Designing an antibody against a bacterial DUF503 protein

The target, a bacterial DUF503 domain-containing protein: MFFTVVEFELGIPGSKTLKDKRKVVLSVITRLKSRYNIAIAEERKDERAERARFYFVTLNSSERELDSTLSKIEDYLSNLPNAVLLSYQRESMLIEEF

The starting antibody Fv: VH: QVQLQQSGADLVRPGASVKLSCTASGFTLDTGTLHWVKQRPEQGLEWIGRILLFNGKAKYAPKFQDKATLTADTSSNTAYLQLSSLTSEDTAVYYCGRNIPFESWGQGTTLTVSS VL: DIVMTQSQKLMSTSVGDRVSITCKASQIIDDELAWYQQKPGQSPKPLIYLASTRNTGVPDRFTGSGSGTDFTLTINNVQSDDLADYFCLQYFQTPLTFGAGTKLELK

Predicted structure:
């Protein structure tokens, strides 16, 4: 069983309020959860309206399928209408006892 | 003004290589994606590939993997499309565009490969 | 590769008419469909993304609809300035692929 944690950050051009930011954050989380088997959360301590940081975890029995999924998520995040991908960091590990 | 300015028309011989440029003005090419698209009258619009500006990683359409190389230089605020082993099939207008499909494209560069 | 099909190559219309241009994807692409306008000698201009969301500065007489595989660009109250080529684009997956285009001309 392969397990991956990803940290990514979005810039949100034109976001002026936390309400603007929450719209983008909710849209991203909802779309990713509907397409991929992931658990995702936003880092809530950052109150800047123009930036959002996320963490997600996923697992797959196939390393090839895991890598394909992570690549597709990166592509999606790179093609957002109202946000720009600023960073995408991943760490994968093999978990034999799961 | 936020614009992508592309290099001027170019005439090259078969077998050569060419490097087309796309320069940002009014903003910095450091985030988002930069795409390249080929247009010919009979074949329409063809996506060549894109480069992620934050890390320089590129993806290509399969038919362009051995033809095209995408790079970006943050110090000159310019992205490049290099085309190798040119043939008459490479005669086209080439567009760059940031964050396709959301933002406007550059004005295009006409490349003519004389046979 | 996802094939995008625009079944009508040429459409003739009159100023003030309502025109519908269709685009069909060879597989489900959810709503990740865009529409472009191109006039001779110009680069393609983005009109619509997410199947139905207008880009900044696009008149509301341009509307997009559809999801899944079948998509429509509707132009209400056609203006002479709307005479151009119209292309669909899917950005659901790489490689990004375009329709062959539909030319809108005056009768």
């Amino acid at each position: 069983m392969f397990f991956t944690v990803v940290e990514f950050e979005l810039g949100i051009p034109g976001s002026k309020t936390l309400k603007d930011k929450r719209k983008v954050v909710l849209s991203v989380i909802t779309r990713l959860k509907s397409r991929y088997n992931i658990a995702i959360a936003e880092e809530r301590k950052d109150e800047r309206a123009e930036r959002a940081r996320f963490y997600f975890v996923t697992l797959n029995s196939s390393e090839r399928e895991l890598d394909s999924t992570l690549s597709k998520i990166e592509d999606y995040l790179s093609n957002l209408p109202n946000a720009v991908l600023l960073s995408y960091q991943r760490e994968s590990m093999l978990i034999e006892e799961f | 003004q936020v614009q992508l300015q592309q290099s001027g028309a170019d005439l090259v011989r078969p077998g050569a290589s060419v490097k087309l440029s796309c320069t940002a003005s009014g903003f910095t090419l450091d985030t988002g994606t930069l795409h390249w698209v080929k247009q010919r009258p009979e074949q329409g619009l063809e996506w060549i590939g894109r480069i992620l500006l934050f890390n320089g990683k590129a993806k290509y359409a399969p038919k362009f993997q051995d033809k095209a190389t995408l790079t970006a230089d943050t110090s000159s605020n310019t992205a490049y499309l290099q085309l190798s082993s040119l043939t008459s099939e490479d005669t086209a207008v080439y567009y760059c565009g940031r964050n396709i499909p959301f933002e406007s494209w550059g004005q295009g560069t006409t490349l003519t490969v004389s046979s | 590769d996802i094939v995008m099909t625009q079944s009508q190559k040429l459409m003739s219309t009159s100023v003030g008419d309502r025109v519908s241009i269709t685009c069909k994807a060879s597989q489900i692409i959810d709503d990740e469909l865009a529409w472009y306008q191109q006039k001779p000698g110009q680069s393609p201009k983005p009109l619509i993304y997410l199947a139905s969301t207008r880009n900044t500065g696009v008149p509301d007489r341009f509307t997009g609809s559809g999801s899944g595989t079948d998509f429509t660009l509707t132009i209400n109250n056609v203006q002479s300035d709307d005479l151009a080529d119209y292309f669909c684009l899917q950005y659901f997956q790489t490689p990004l692929t375009f329709g062959a285009g539909t030319k809108l001309e005056l009768k």

The target site spans helix residues Arg31, Arg35 and part of Ser71 to Asn79, a loop from Leu80 to Ala83, and a strand from Val84 to Tyr88. Antibody residues are marked heavy or light and numbered sequentially along each chain; all others are the target's. Structures and binding effects are computed, not measured, and may be mistaken.

1. The first mutant changes heavy Thr31 to Leu and heavy Phe54 to Lys. The threonine rests on Val84 and Leu86, the phenylalanine on Leu85, Leu86 and Ser87. The pair is predicted to be very harmful, and no reliable pose emerges. A charge may be unwelcome on this largely nonpolar strand.

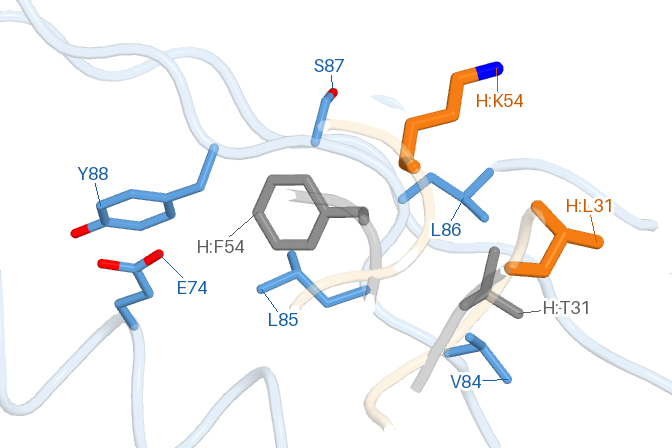
Heavy Thr31 to Leu and heavy Phe54 to Lys by Val84 to Tyr88, with old side chains gray, new ones orange and target residues blue. Here and below, any dashes link polar atoms that lie close in one sampled model; the discussion ignores those that don't recur across predictions.

2. Heavy Thr33, which lies against Ser78, changes to Val. This is predicted to be harmless, and the starting design remains the current lead. The similarly sized valine touches Ser78 and Asn79, while light Tyr49 loses Pro81. The hydroxyl seems dispensable at this stage.

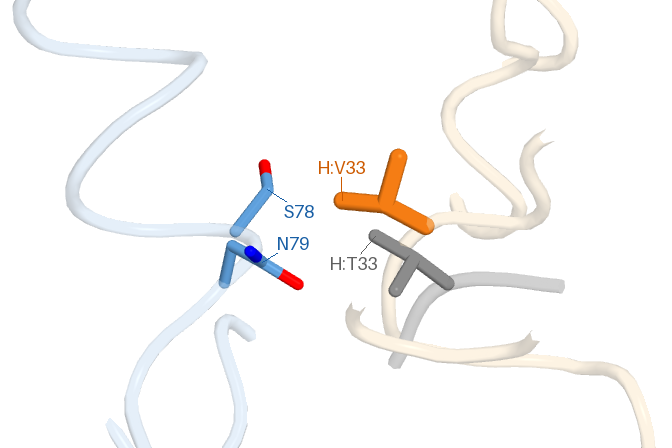
Heavy Thr33 to Val beside Ser78 and Asn79.

3. In light CDR3, Tyr91 changes to Glu and Thr94 to Val. The first has no lasting target contact, and the second grazes Asp75. By the model, the mutant is far less likely to bind. Its placement is uncertain, though adding an acid and removing a hydroxyl near Asp75 could both be costly.

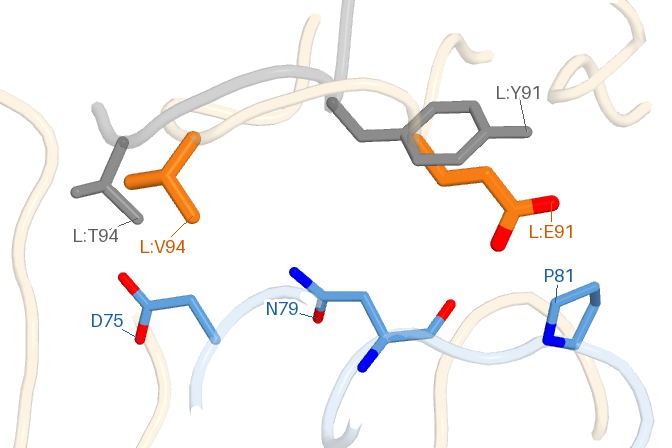
Light Tyr91 to Glu and light Thr94 to Val near Asp75, Asn79 and Pro81.

4. Heavy Thr31 to Leu returns alone, at the contact with Val84 and Leu86. Predicted binding hardly moves. The leucine keeps only Val84, heavy Phe54 loses Ser87, and heavy Asn55 gains a hydrogen bond to Glu74. This tolerance points to heavy Lys54 as the first mutant's likely problem.

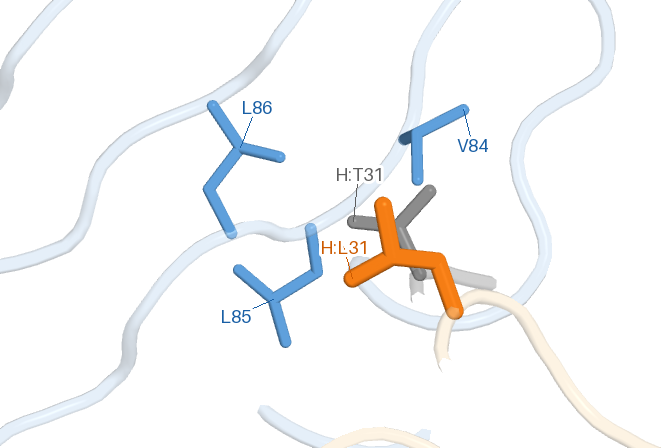
Heavy Thr31 to Leu beside Val84, Leu85 and Leu86.

5. Heavy Phe54, on the strand, changes to Tyr, and light Tyr91, without steady contact, to Phe. The model rates this mutant less likely to bind. Heavy Tyr54 hydrogen-bonds to Glu74 but leaves Leu85 and Ser87, and heavy Phe102 loses Leu80. The new bond may not repay the lost packing, although light Phe91, still out of contact, could contribute.

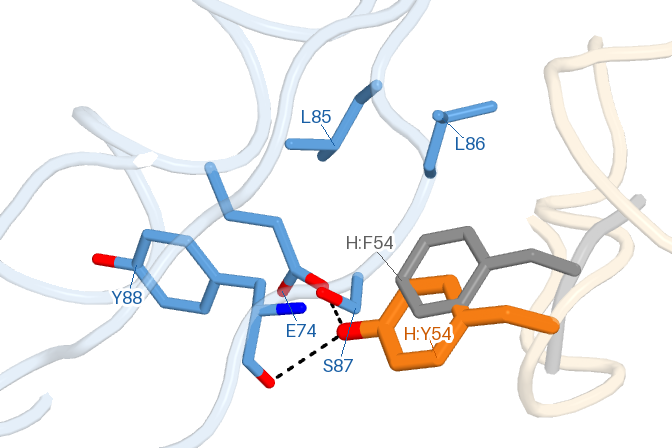
Heavy Phe54 to Tyr near Glu74 and Leu85 to Tyr88.

6. Heavy Leu52, packed against Glu74, changes to Ser. The prediction is that this is severely harmful, leaving no dependable pose. Serine is probably too small to cover the glutamate's carbon chain or support the surrounding CDR2 loop.

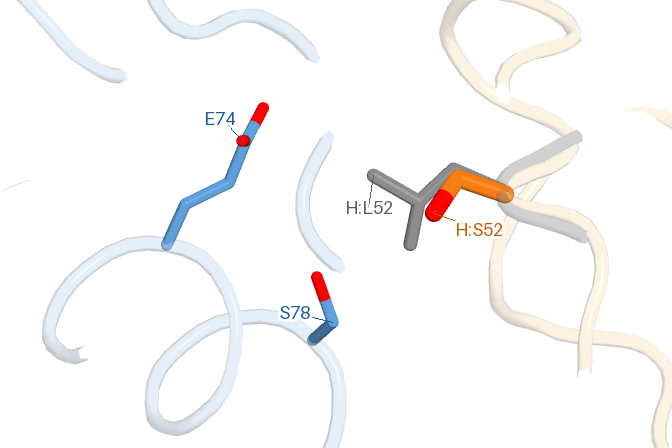
Heavy Leu52 to Ser near Glu74 and Ser78.

7. Heavy Asn55, which brushes Glu74, changes to Tyr, while light Tyr91, with no regular target partner, changes to Asn. Binding becomes much less likely, by the model, and no convincing complex forms. The slight original contacts do not explain this; light Tyr91 may help shape the antibody itself.

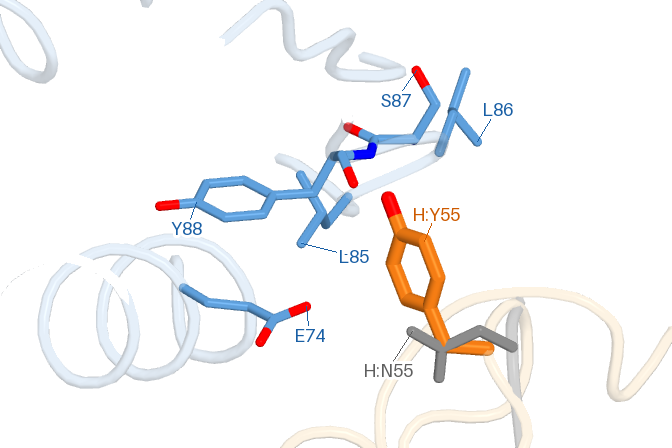
Heavy Asn55 to Tyr near Glu74 and Leu85 to Tyr88.

8. Light Asp31 changes to Arg and light Leu50 to Tyr. The aspartate forms a salt bridge with target Arg31, and the leucine just reaches Pro81. Together they are predicted to be harmful. Light Tyr50 packs and hydrogen-bonds with target Arg31, but the new arginine finds no steady partner. Trading an attractive charge for a repulsive one is the likely cost.

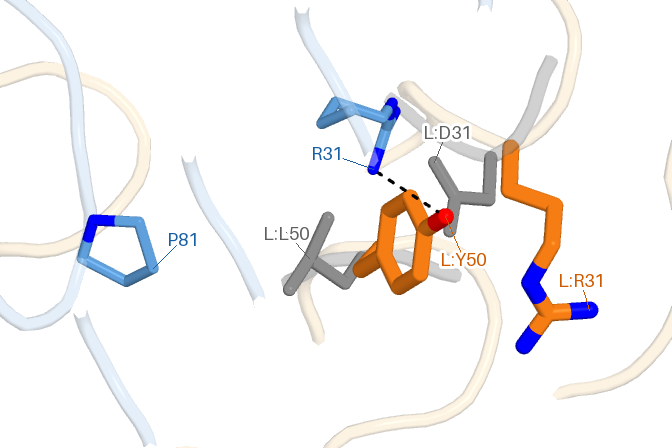
Light Asp31 to Arg and light Leu50 to Tyr near target Arg31 and Pro81.

9. Light Leu50, at the edge of Pro81, again changes to Tyr, now with heavy Phe54 to Met on the strand. This combination is predicted to be helpful and becomes the current lead. Light Tyr50 lies against Arg31, and heavy Met54 keeps Leu85. Heavy Thr33 and heavy Asn55 gain hydrogen bonds to Asn79 and Glu74, while heavy Lys59 loses Ser71 and light Asp30 loses Arg35. A ring suits arginine's flat end, and flexible methionine suits a nonpolar surface, but their contributions cannot be separated.

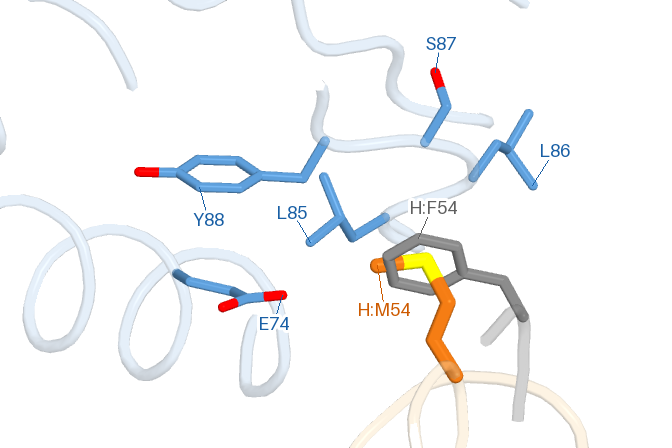
Heavy Phe54 to Met near Glu74 and Leu85 to Tyr88.

10. Heavy Phe102, covering Asn79, Leu80 and Pro81, changes to Lys, and light Tyr49, a framework residue on Pro81, to Arg. The model finds the mutant far less likely to bind and cannot place it reliably. This uncharged patch probably offers little to two positive side chains.

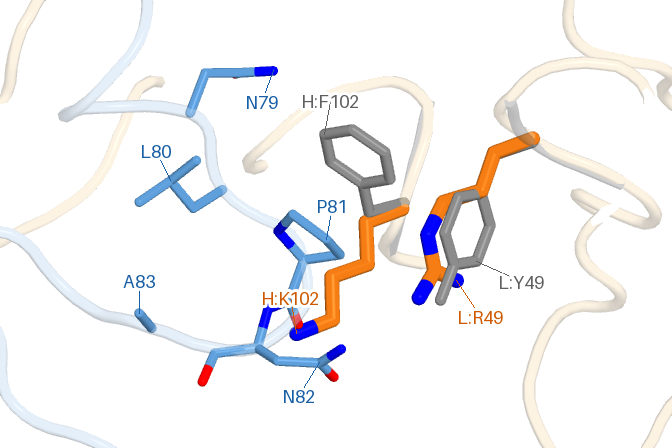
Heavy Phe102 to Lys and light Tyr49 to Arg around Asn79 to Ala83.

11. Light Tyr50, lying against Arg31, changes to Lys. A harmful effect is predicted. The lysine brings positive charge close to Arg31, so repulsion likely replaces favorable packing. Heavy His35 also loses a hydrogen bond to Asn79.

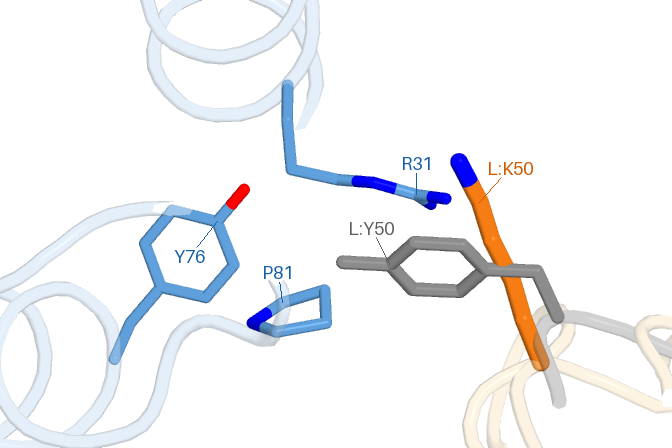
Light Tyr50 to Lys near Arg31, Tyr76 and Pro81.

12. Heavy Lys57, salt-bridged to Glu74, changes to Asn, and heavy Phe102, on Asn79 to Pro81, to Trp. The mutant is about as likely to bind, by the model, and is not kept. The bridge disappears, and heavy Thr33 loses Asn79. The tryptophan reaches Pro13 and Pro81 to Ala83 and hydrogen-bonds to the Leu80 backbone, so gains and losses may cancel.

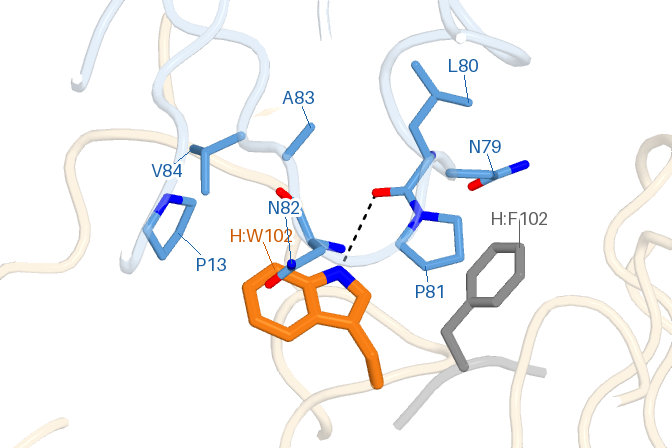
Heavy Phe102 to Trp near Pro13 and Asn79 to Val84.

13. Heavy Ile100 changes to Ala and light Phe92 to Tyr. The isoleucine makes a backbone hydrogen bond with Asn79; the phenylalanine makes one with Arg35 and packs against it. The result is predicted to be strongly harmful. Light Tyr92 keeps both contacts, whereas heavy Ala100 merely touches Asn79 and heavy Thr33 loses it. These modest shifts do not account for so large a drop.

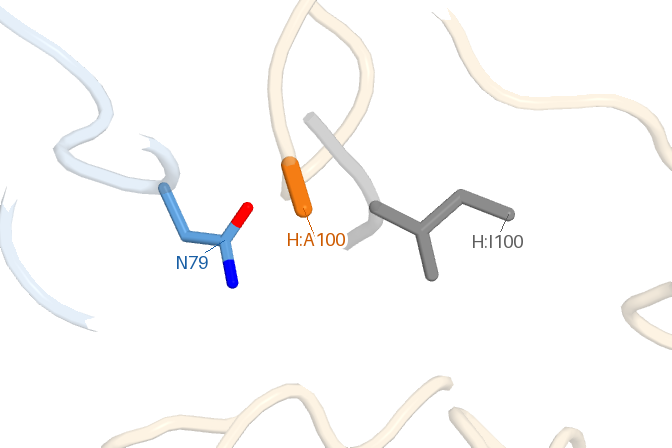
Heavy Ile100 to Ala beside Asn79.

14. Heavy Ile100, bonded to Asn79, changes to Gly, and light Tyr49, on Pro81, to Val. The model makes this mutant more likely to bind, and it becomes the current lead. The valine keeps Pro81, while the glycine only skims Ser78 to Asn82. Heavy Gly32 gains a backbone-to-backbone hydrogen bond with Leu85, heavy Thr33 trades Asn79 for the Ser78 backbone, and heavy Thr31 moves from Val84 to Leu86. Less bulk or a more flexible CDR3 may let the antibody settle differently, though neither change is tested alone.

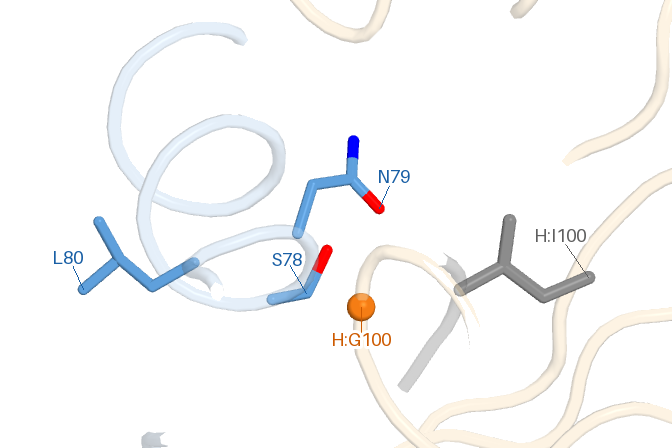
Heavy Ile100 to Gly near Ser78, Asn79 and Leu80.

15. Light Glu32 changes to Gly and light Tyr50 back to Leu. The glutamate bridges Arg31 and Arg35 and touches Tyr76; the tyrosine covers Arg31 and Pro81. This is predicted to be very harmful. The glycine holds nothing, the leucine keeps only Pro81, and light Phe92 loses its backbone bond to Arg35. Light Asp30 regains Arg35, apparently too little to replace the lost grip on both arginines.

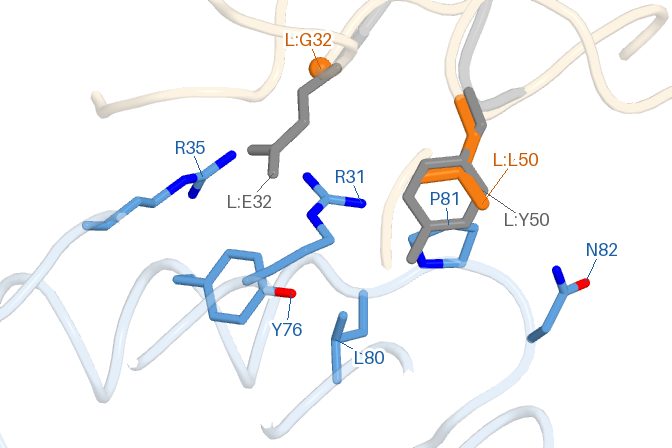
Light Glu32 to Gly and light Tyr50 to Leu near Arg31, Arg35, Tyr76 and Pro81.

16. Light Thr94, now packed against and hydrogen-bonded to Asp75, changes to Asn. The change is predicted to be helpful and is kept. Asparagine preserves both contacts and adds a hydrogen bond to Asn79, probably because its amide can serve two partners.

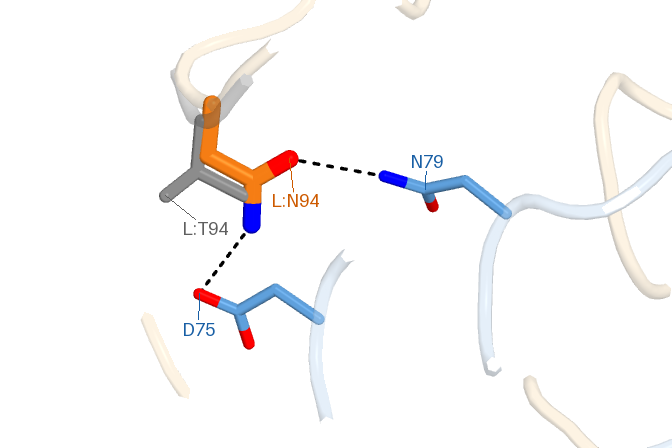
Light Thr94 to Asn beside Asp75 and Asn79.

This last mutant is the best overall and, by the model, far more likely to bind than the start. It carries heavy Met54 and Gly100 with light Val49, Tyr50 and Asn94.

Its sequence: VH: QVQLQQSGADLVRPGASVKLSCTASGFTLDTGTLHWVKQRPEQGLEWIGRILLMNGKAKYAPKFQDKATLTADTSSNTAYLQLSSLTSEDTAVYYCGRNGPFESWGQGTTLTVSS VL: DIVMTQSQKLMSTSVGDRVSITCKASQIIDDELAWYQQKPGQSPKPLIVYASTRNTGVPDRFTGSGSGTDFTLTINNVQSDDLADYFCLQYFQNPLTFGAGTKLELK

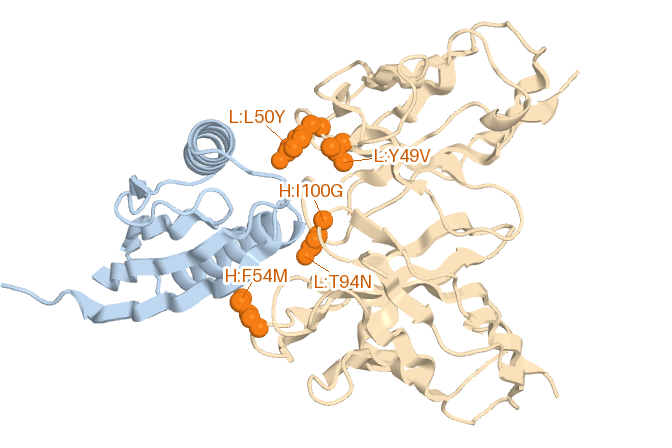
The final complex, with the target pale blue, the antibody pale orange and side chains that differ from the start as orange spheres.

For target Arg31 and Arg35, the predictions favor acids at light 31 and 32 and rings at light 50 and 92. Around Asp75 and Asn79, they favor an amide at light 94, alongside the retained salt bridges from heavy Arg50 and heavy Lys59 to Asp75. The strand appears to suit nonpolar heavy Met54 and backbone pairing with heavy Gly32, while Glu74 suits heavy Leu52. Near Pro81 they favor uncharged side chains, with light Val49 and heavy Gly100 supported only as a pair. They argue against positive charge facing Arg31, Pro81 or the strand, against shrinking heavy Leu52, and, less certainly, against replacing light Tyr91.